# Designing a minibinder against an iron chaperone

The target is an iron chaperone from Canibacter zhoujuaniae.

Target sequence: MTVEMSQGESLQEFFSPVLAKIKVSAHRAQALEILQWIHREFPNLKARIAWNQPMFTDHDTYIIGLSFASKHLSVSPEQAGIAYCEESLKKLKLSYTANLFRIPWGAEPPYDLLRSVIEFNIEDKKSVTGFWR

Starting binder sequence: MTEEEIEEAGRQATLSDLRDAQARFDAFVRAAEAGELSDKQIEEEARFHAFGLTIILANLDEDDDPPTVQRSRAAIAILQQMHREAVARRNQ

All structures and binding effects described here are computed predictions, not laboratory measurements.

## Trial 1

Q: What does G52W do in the binder's second helix?

A: It gives a predicted gain and becomes the template. Glycine only grazes the target's Trp51, whereas tryptophan lies against Trp51, Gln53, Met55 and Tyr62, probably filling unused space with its broad ring. The binder's Glu7 and Arg11 also gain backbone hydrogen bonds with the target's Ser70.

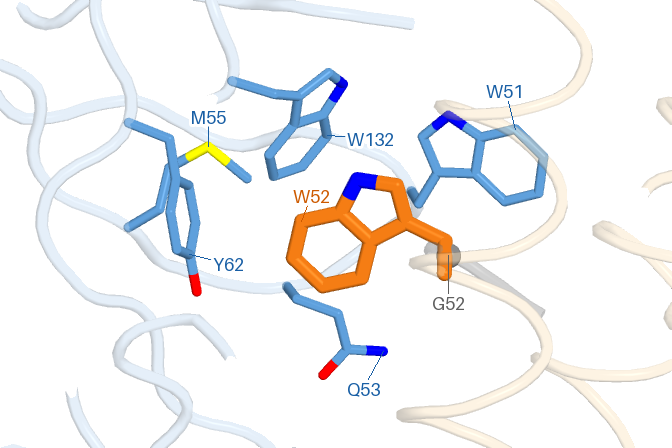
G52W beside the target's Trp51, Gln53, Met55 and Tyr62, with the old side chain gray, the new one orange and target residues blue. Each close-up shows one of several predicted models, with close polar atoms joined by dashes; a bond that most other predictions lack is treated as absent in the text.

## Trial 2

Q: How does R47H, on the same helix, compare with the template?

A: Predicted binding is essentially unchanged, so the template stays. Histidine rests on the target's Trp132 as arginine does, but loses the hydrogen bond to the backbone of Arg133. That bond appears dispensable.

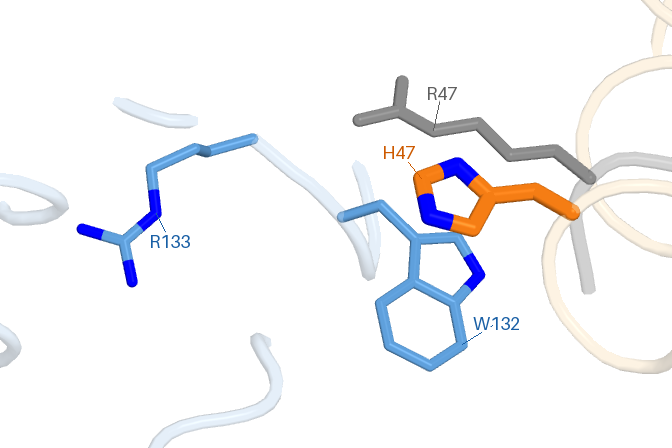
R47H with the target's Trp132 and Arg133.

## Trial 3

Q: What happens with the neighboring changes R47I+F48Y?

A: The pair is predicted to destabilize the complex severely and is dropped. Ile47 has no lasting contact with the target. Where Phe48 touches the target's Trp51, Phe131 and Trp132, tyrosine keeps only Trp132, and the binder shifts position. Lost packing around Trp132 may be responsible, but neither change can be blamed individually.

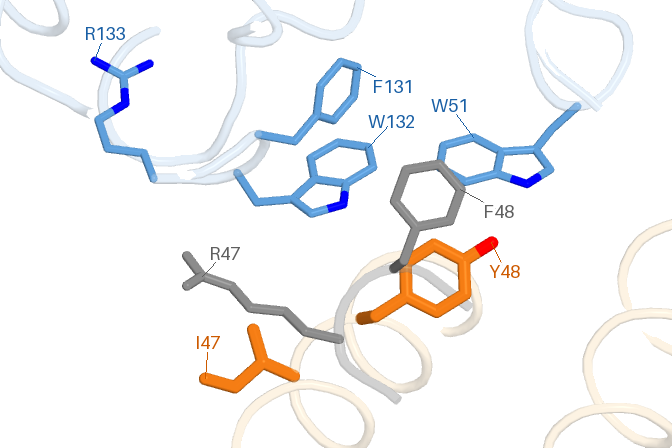
R47I+F48Y with the target's Trp51, Phe131, Trp132 and Arg133.

## Trial 4

Q: What follows from shortening a second-helix side chain with I56A?

A: A predicted loss follows. Isoleucine only brushes the target's Trp51 and Gln53, and alanine makes no persistent contact. The two backbone bonds with the target's Ser70 also disappear, so Ile56, which is retained, may help seat the binder.

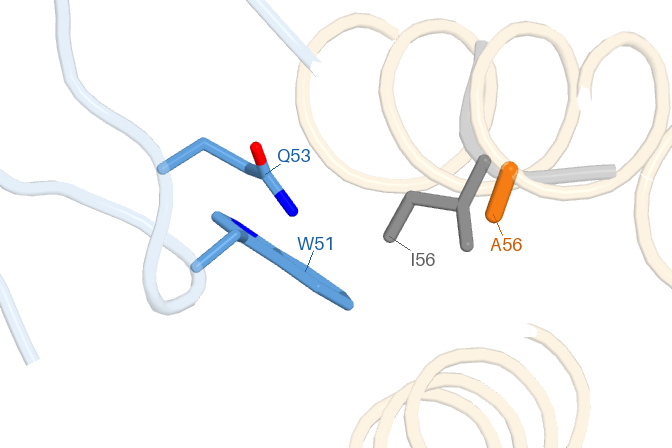
I56A near the target's Trp51 and Gln53.

## Trial 5

Q: How does D17Y fare in the first helix?

A: It is predicted to be neutral and is not adopted. Aspartate forms a salt bridge with the target's Lys21 and a hydrogen bond with Gln53, while tyrosine leans against Lys21 and Asn52. The new packing plausibly offsets the lost polar contacts.

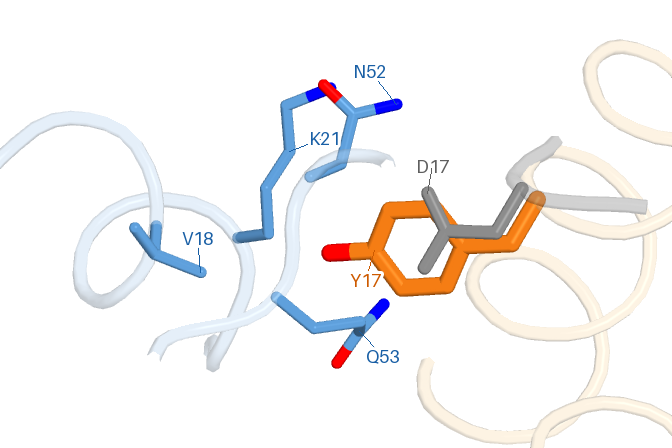
D17Y with the target's Val18, Lys21, Asn52 and Gln53.

## Trial 6

Q: What is the effect of exchanging positive side chains with R47K?

A: There is no appreciable predicted effect, and arginine stays. Lysine is also long and flexible, and it preserves both the packing on the target's Trp132 and the bond to the Arg133 backbone.

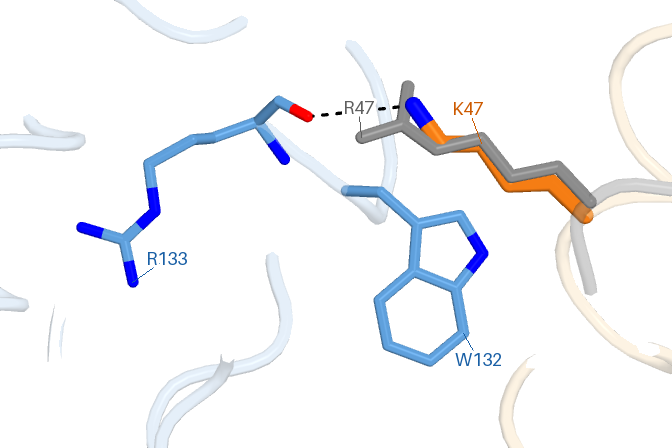
R47K alongside the target's Trp132 and Arg133.

## Trial 7

Q: What does the charge reversal R24E do in the first helix?

A: It is predicted to destabilize the complex, so Arg24 remains. Both side chains touch the target's Trp51, and the local contacts do not explain the result. Elsewhere, the binder's Arg11 loses its bond with the target's Ser70, and contacts with the target's Leu100 and Phe68 lapse.

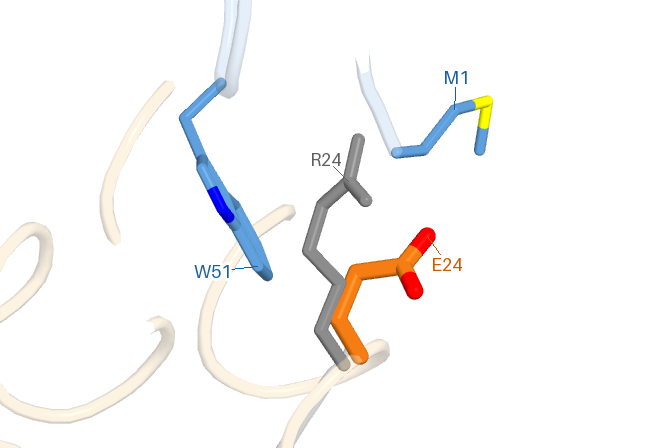
R24E with the target's Met1 and Trp51.

## Trial 8

Q: What comes of M1L, in the loop that begins the binder?

A: Predicted binding holds level, and the template stands. Methionine touches the target's Lys23, while leucine finds no regular partner. This terminal contact seems to contribute little.

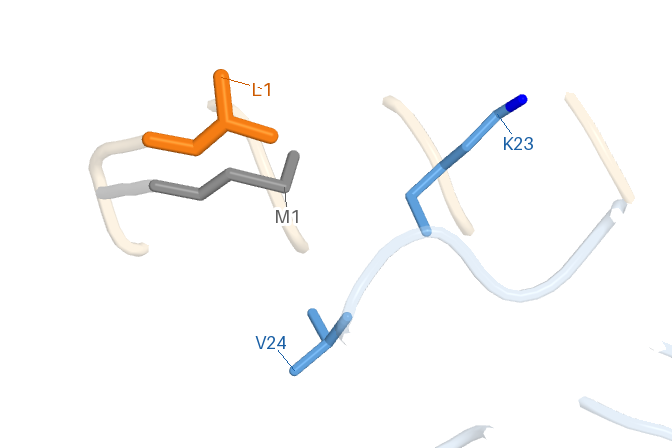
M1L near the target's Lys23 and Val24.

## Trial 9

Q: How does the complex respond to N59M in the second helix?

A: The result is a large predicted loss, and the change is discarded. Asparagine hydrogen-bonds to the target's Ser67 and Ser74 and sits against Phe68 and Ala69. Methionine makes only glancing contacts, and the binder moves. Its nonpolar side chain cannot replace an amide as a partner for the serine hydroxyls, which likely removes an anchor.

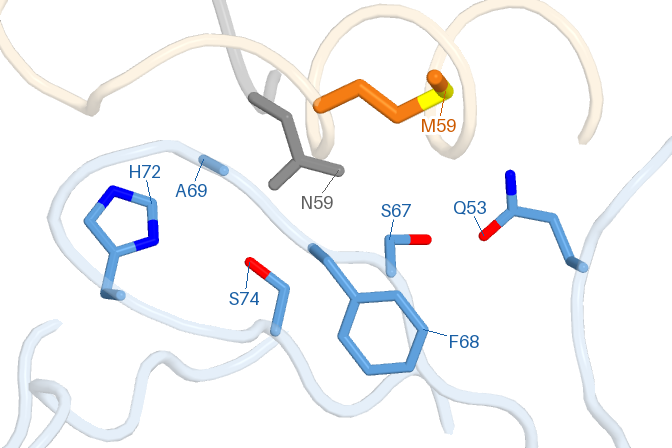
N59M among the target's Ser67, Phe68, Ala69 and Ser74.

## Trial 10

Q: What about A21M+A58Q, one change in each of the first two helices?

A: Together they are predicted to stabilize the complex, and both enter the template. The binder's Met21 touches the target's Trp51, as alanine does. Gln58 keeps alanine's contact with the target's Leu100 and its backbone bond with Arg102, and adds packing and a hydrogen bond with Thr97. Either that polar reach or methionine's larger nonpolar surface could help, but the trial does not separate them.

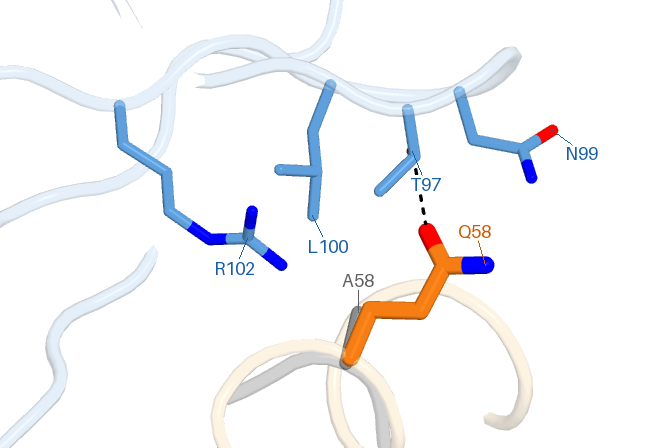
A58Q with the target's Thr97, Asn99, Leu100 and Arg102.

## Trial 11

Q: How does R24E+F48L compare with this template?

A: It brings a predicted loss and is set aside. Glu24 still meets the target's Trp51, although the binder's Met21 no longer does. Leu48 retains phenylalanine's contacts with the target's Ala50, Trp51, Phe131 and Trp132, but not with Met1 and Thr2. Either change could contribute.

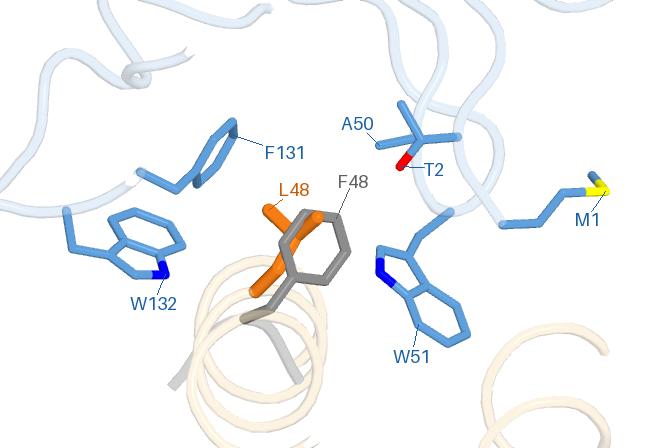
F48L with the target's Met1, Thr2, Ala50, Trp51, Phe131 and Trp132.

## Trial 12

Q: What does F48L do on its own?

A: It is predicted to destabilize the complex, so Phe48 stays. Leucine reaches the target's Trp51, Phe131 and Trp132 but misses Met1, Thr2 and Ala50. The binder's Trp52 also loses the target's Met55. Leucine apparently gives up packing without offering another interaction in return.

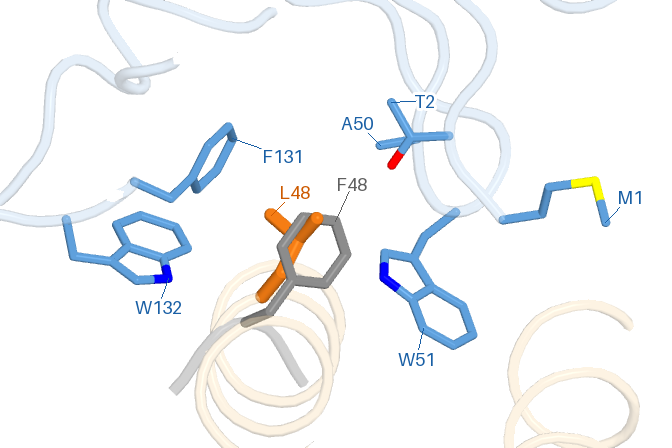
F48L amid the target's Ala50, Trp51, Phe131 and Trp132.

## Trial 13

Q: What results from placing different rings with M21Y+W52H?

A: The predicted loss is large, and neither change is kept. The binder's Tyr21 still rests on the target's Trp51 and adds hydrogen bonds to its backbone and to Gln53. His52, however, keeps only Trp51, giving up tryptophan's contacts with Gln53 and Met55. The smaller ring is a plausible cause, though tyrosine may share responsibility.

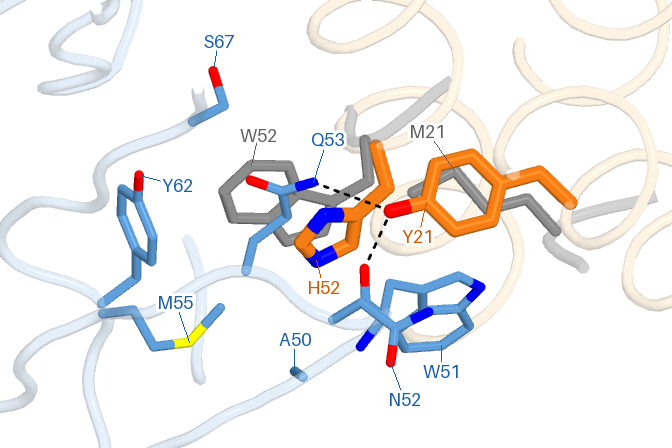
M21Y+W52H with the target's Trp51, Asn52, Gln53 and Met55.

## Trial 14

Q: What happens when F48N replaces a ring with an amide?

A: A predicted gain makes this the new template. Asparagine touches less of the target than phenylalanine, keeping only Trp51 and Trp132, but it adds a hydrogen bond to Trp132. The binder's Glu45 also settles against the target's Trp51, and the binder's Trp52 against Tyr62. Since leucine is also smaller yet fares worse, the polar bond is a likelier explanation than size.

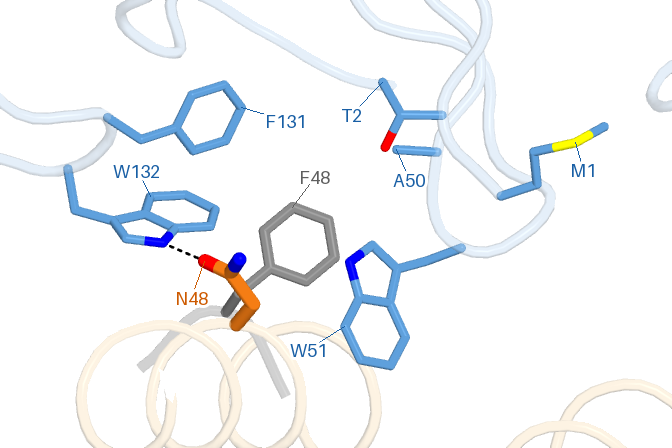
F48N with the target's Trp51, Phe131 and Trp132.

## Trial 15

Q: How does R24E behave with Asn48 in place?

A: It is predicted to destabilize the complex, and arginine is retained. Glutamate leaves the target's Trp51 and only skims the target's Met1, while the binder's Glu45 also loses Trp51. Because glutamate fares poorly even when it keeps the ring contact, as in trial 7, arginine's charge or length may be what matters.

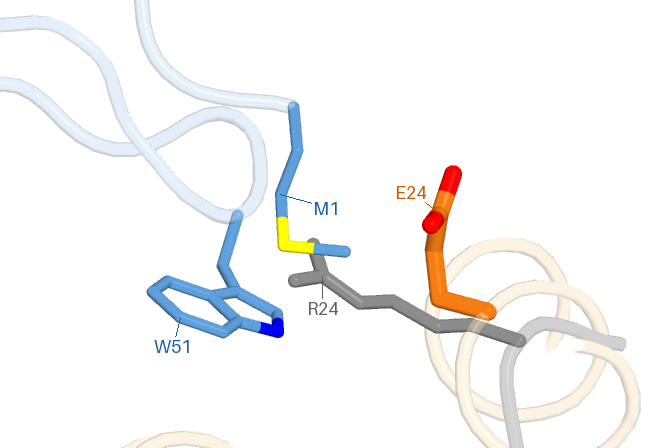
R24E beside the target's Met1 and Trp51.

## Trial 16

Q: What is the effect of D17R+I55L, spanning the first two helices?

A: It causes a large predicted loss, leaving the template as it is. Arg17 forfeits aspartate's salt bridge with the target's Lys21 and its hydrogen bonds to Asn52 and Gln53. Leu55 touches the target's Ser76, Asn99 and Leu100, just as isoleucine does. Since uncharged tyrosine is tolerated at binder position 17, repulsion from Lys21 is a reasonable suspect, although neither change is tested alone.

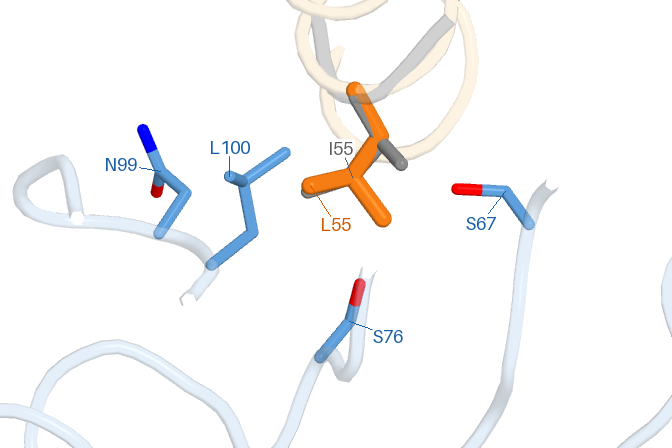
I55L with the target's Ser67, Ser76, Asn99 and Leu100.

## What this target wants

The best design is the template from trial 14, carrying G52W+A21M+A58Q+F48N. It shows a large predicted gain over the start, and its interface is modelled with confidence.

Final binder sequence: MTEEEIEEAGRQATLSDLRDMQARFDAFVRAAEAGELSDKQIEEEARNHAFWLTIILQNLDEDDDPPTVQRSRAAIAILQQMHREAVARRNQ

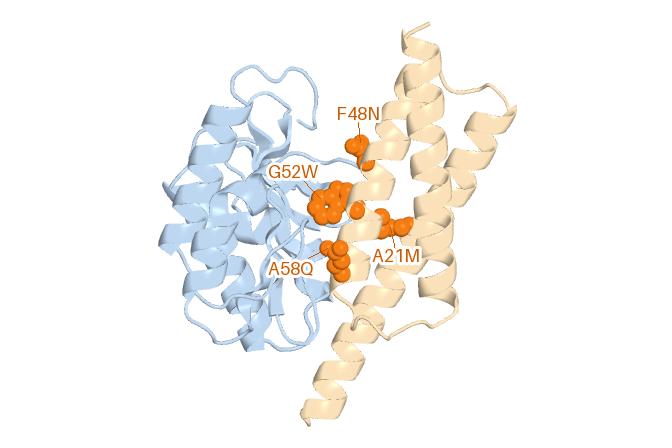
The whole final complex, with the target pale blue, the binder pale orange and side chains that differ from the start as orange spheres.

On the binder's second helix, the predictions favor a broad aromatic at position 52, covering the target's Trp51, Gln53, Met55 and Tyr62. They favor small amides at 48 and 59, the first bonding to the target's Trp132 and the second to Ser67 and Ser74. Binder position 47 accepts arginine, lysine or histidine against Trp132, and 56 does better with isoleucine than alanine. Gln58, reaching the target's Thr97, is favored jointly with the binder's Met21, which rests on Trp51.

On the first helix, the predictions favor arginine at 24 and accept aspartate or tyrosine at 17, opposite the target's Lys21. They argue against glutamate at 24, leucine at 48 and methionine at 59, and against the pairs R47I+F48Y, M21Y+W52H and D17R+I55L. Overall, they favor close packing around the target's Trp51, supported by well-placed hydrogen bonds nearby.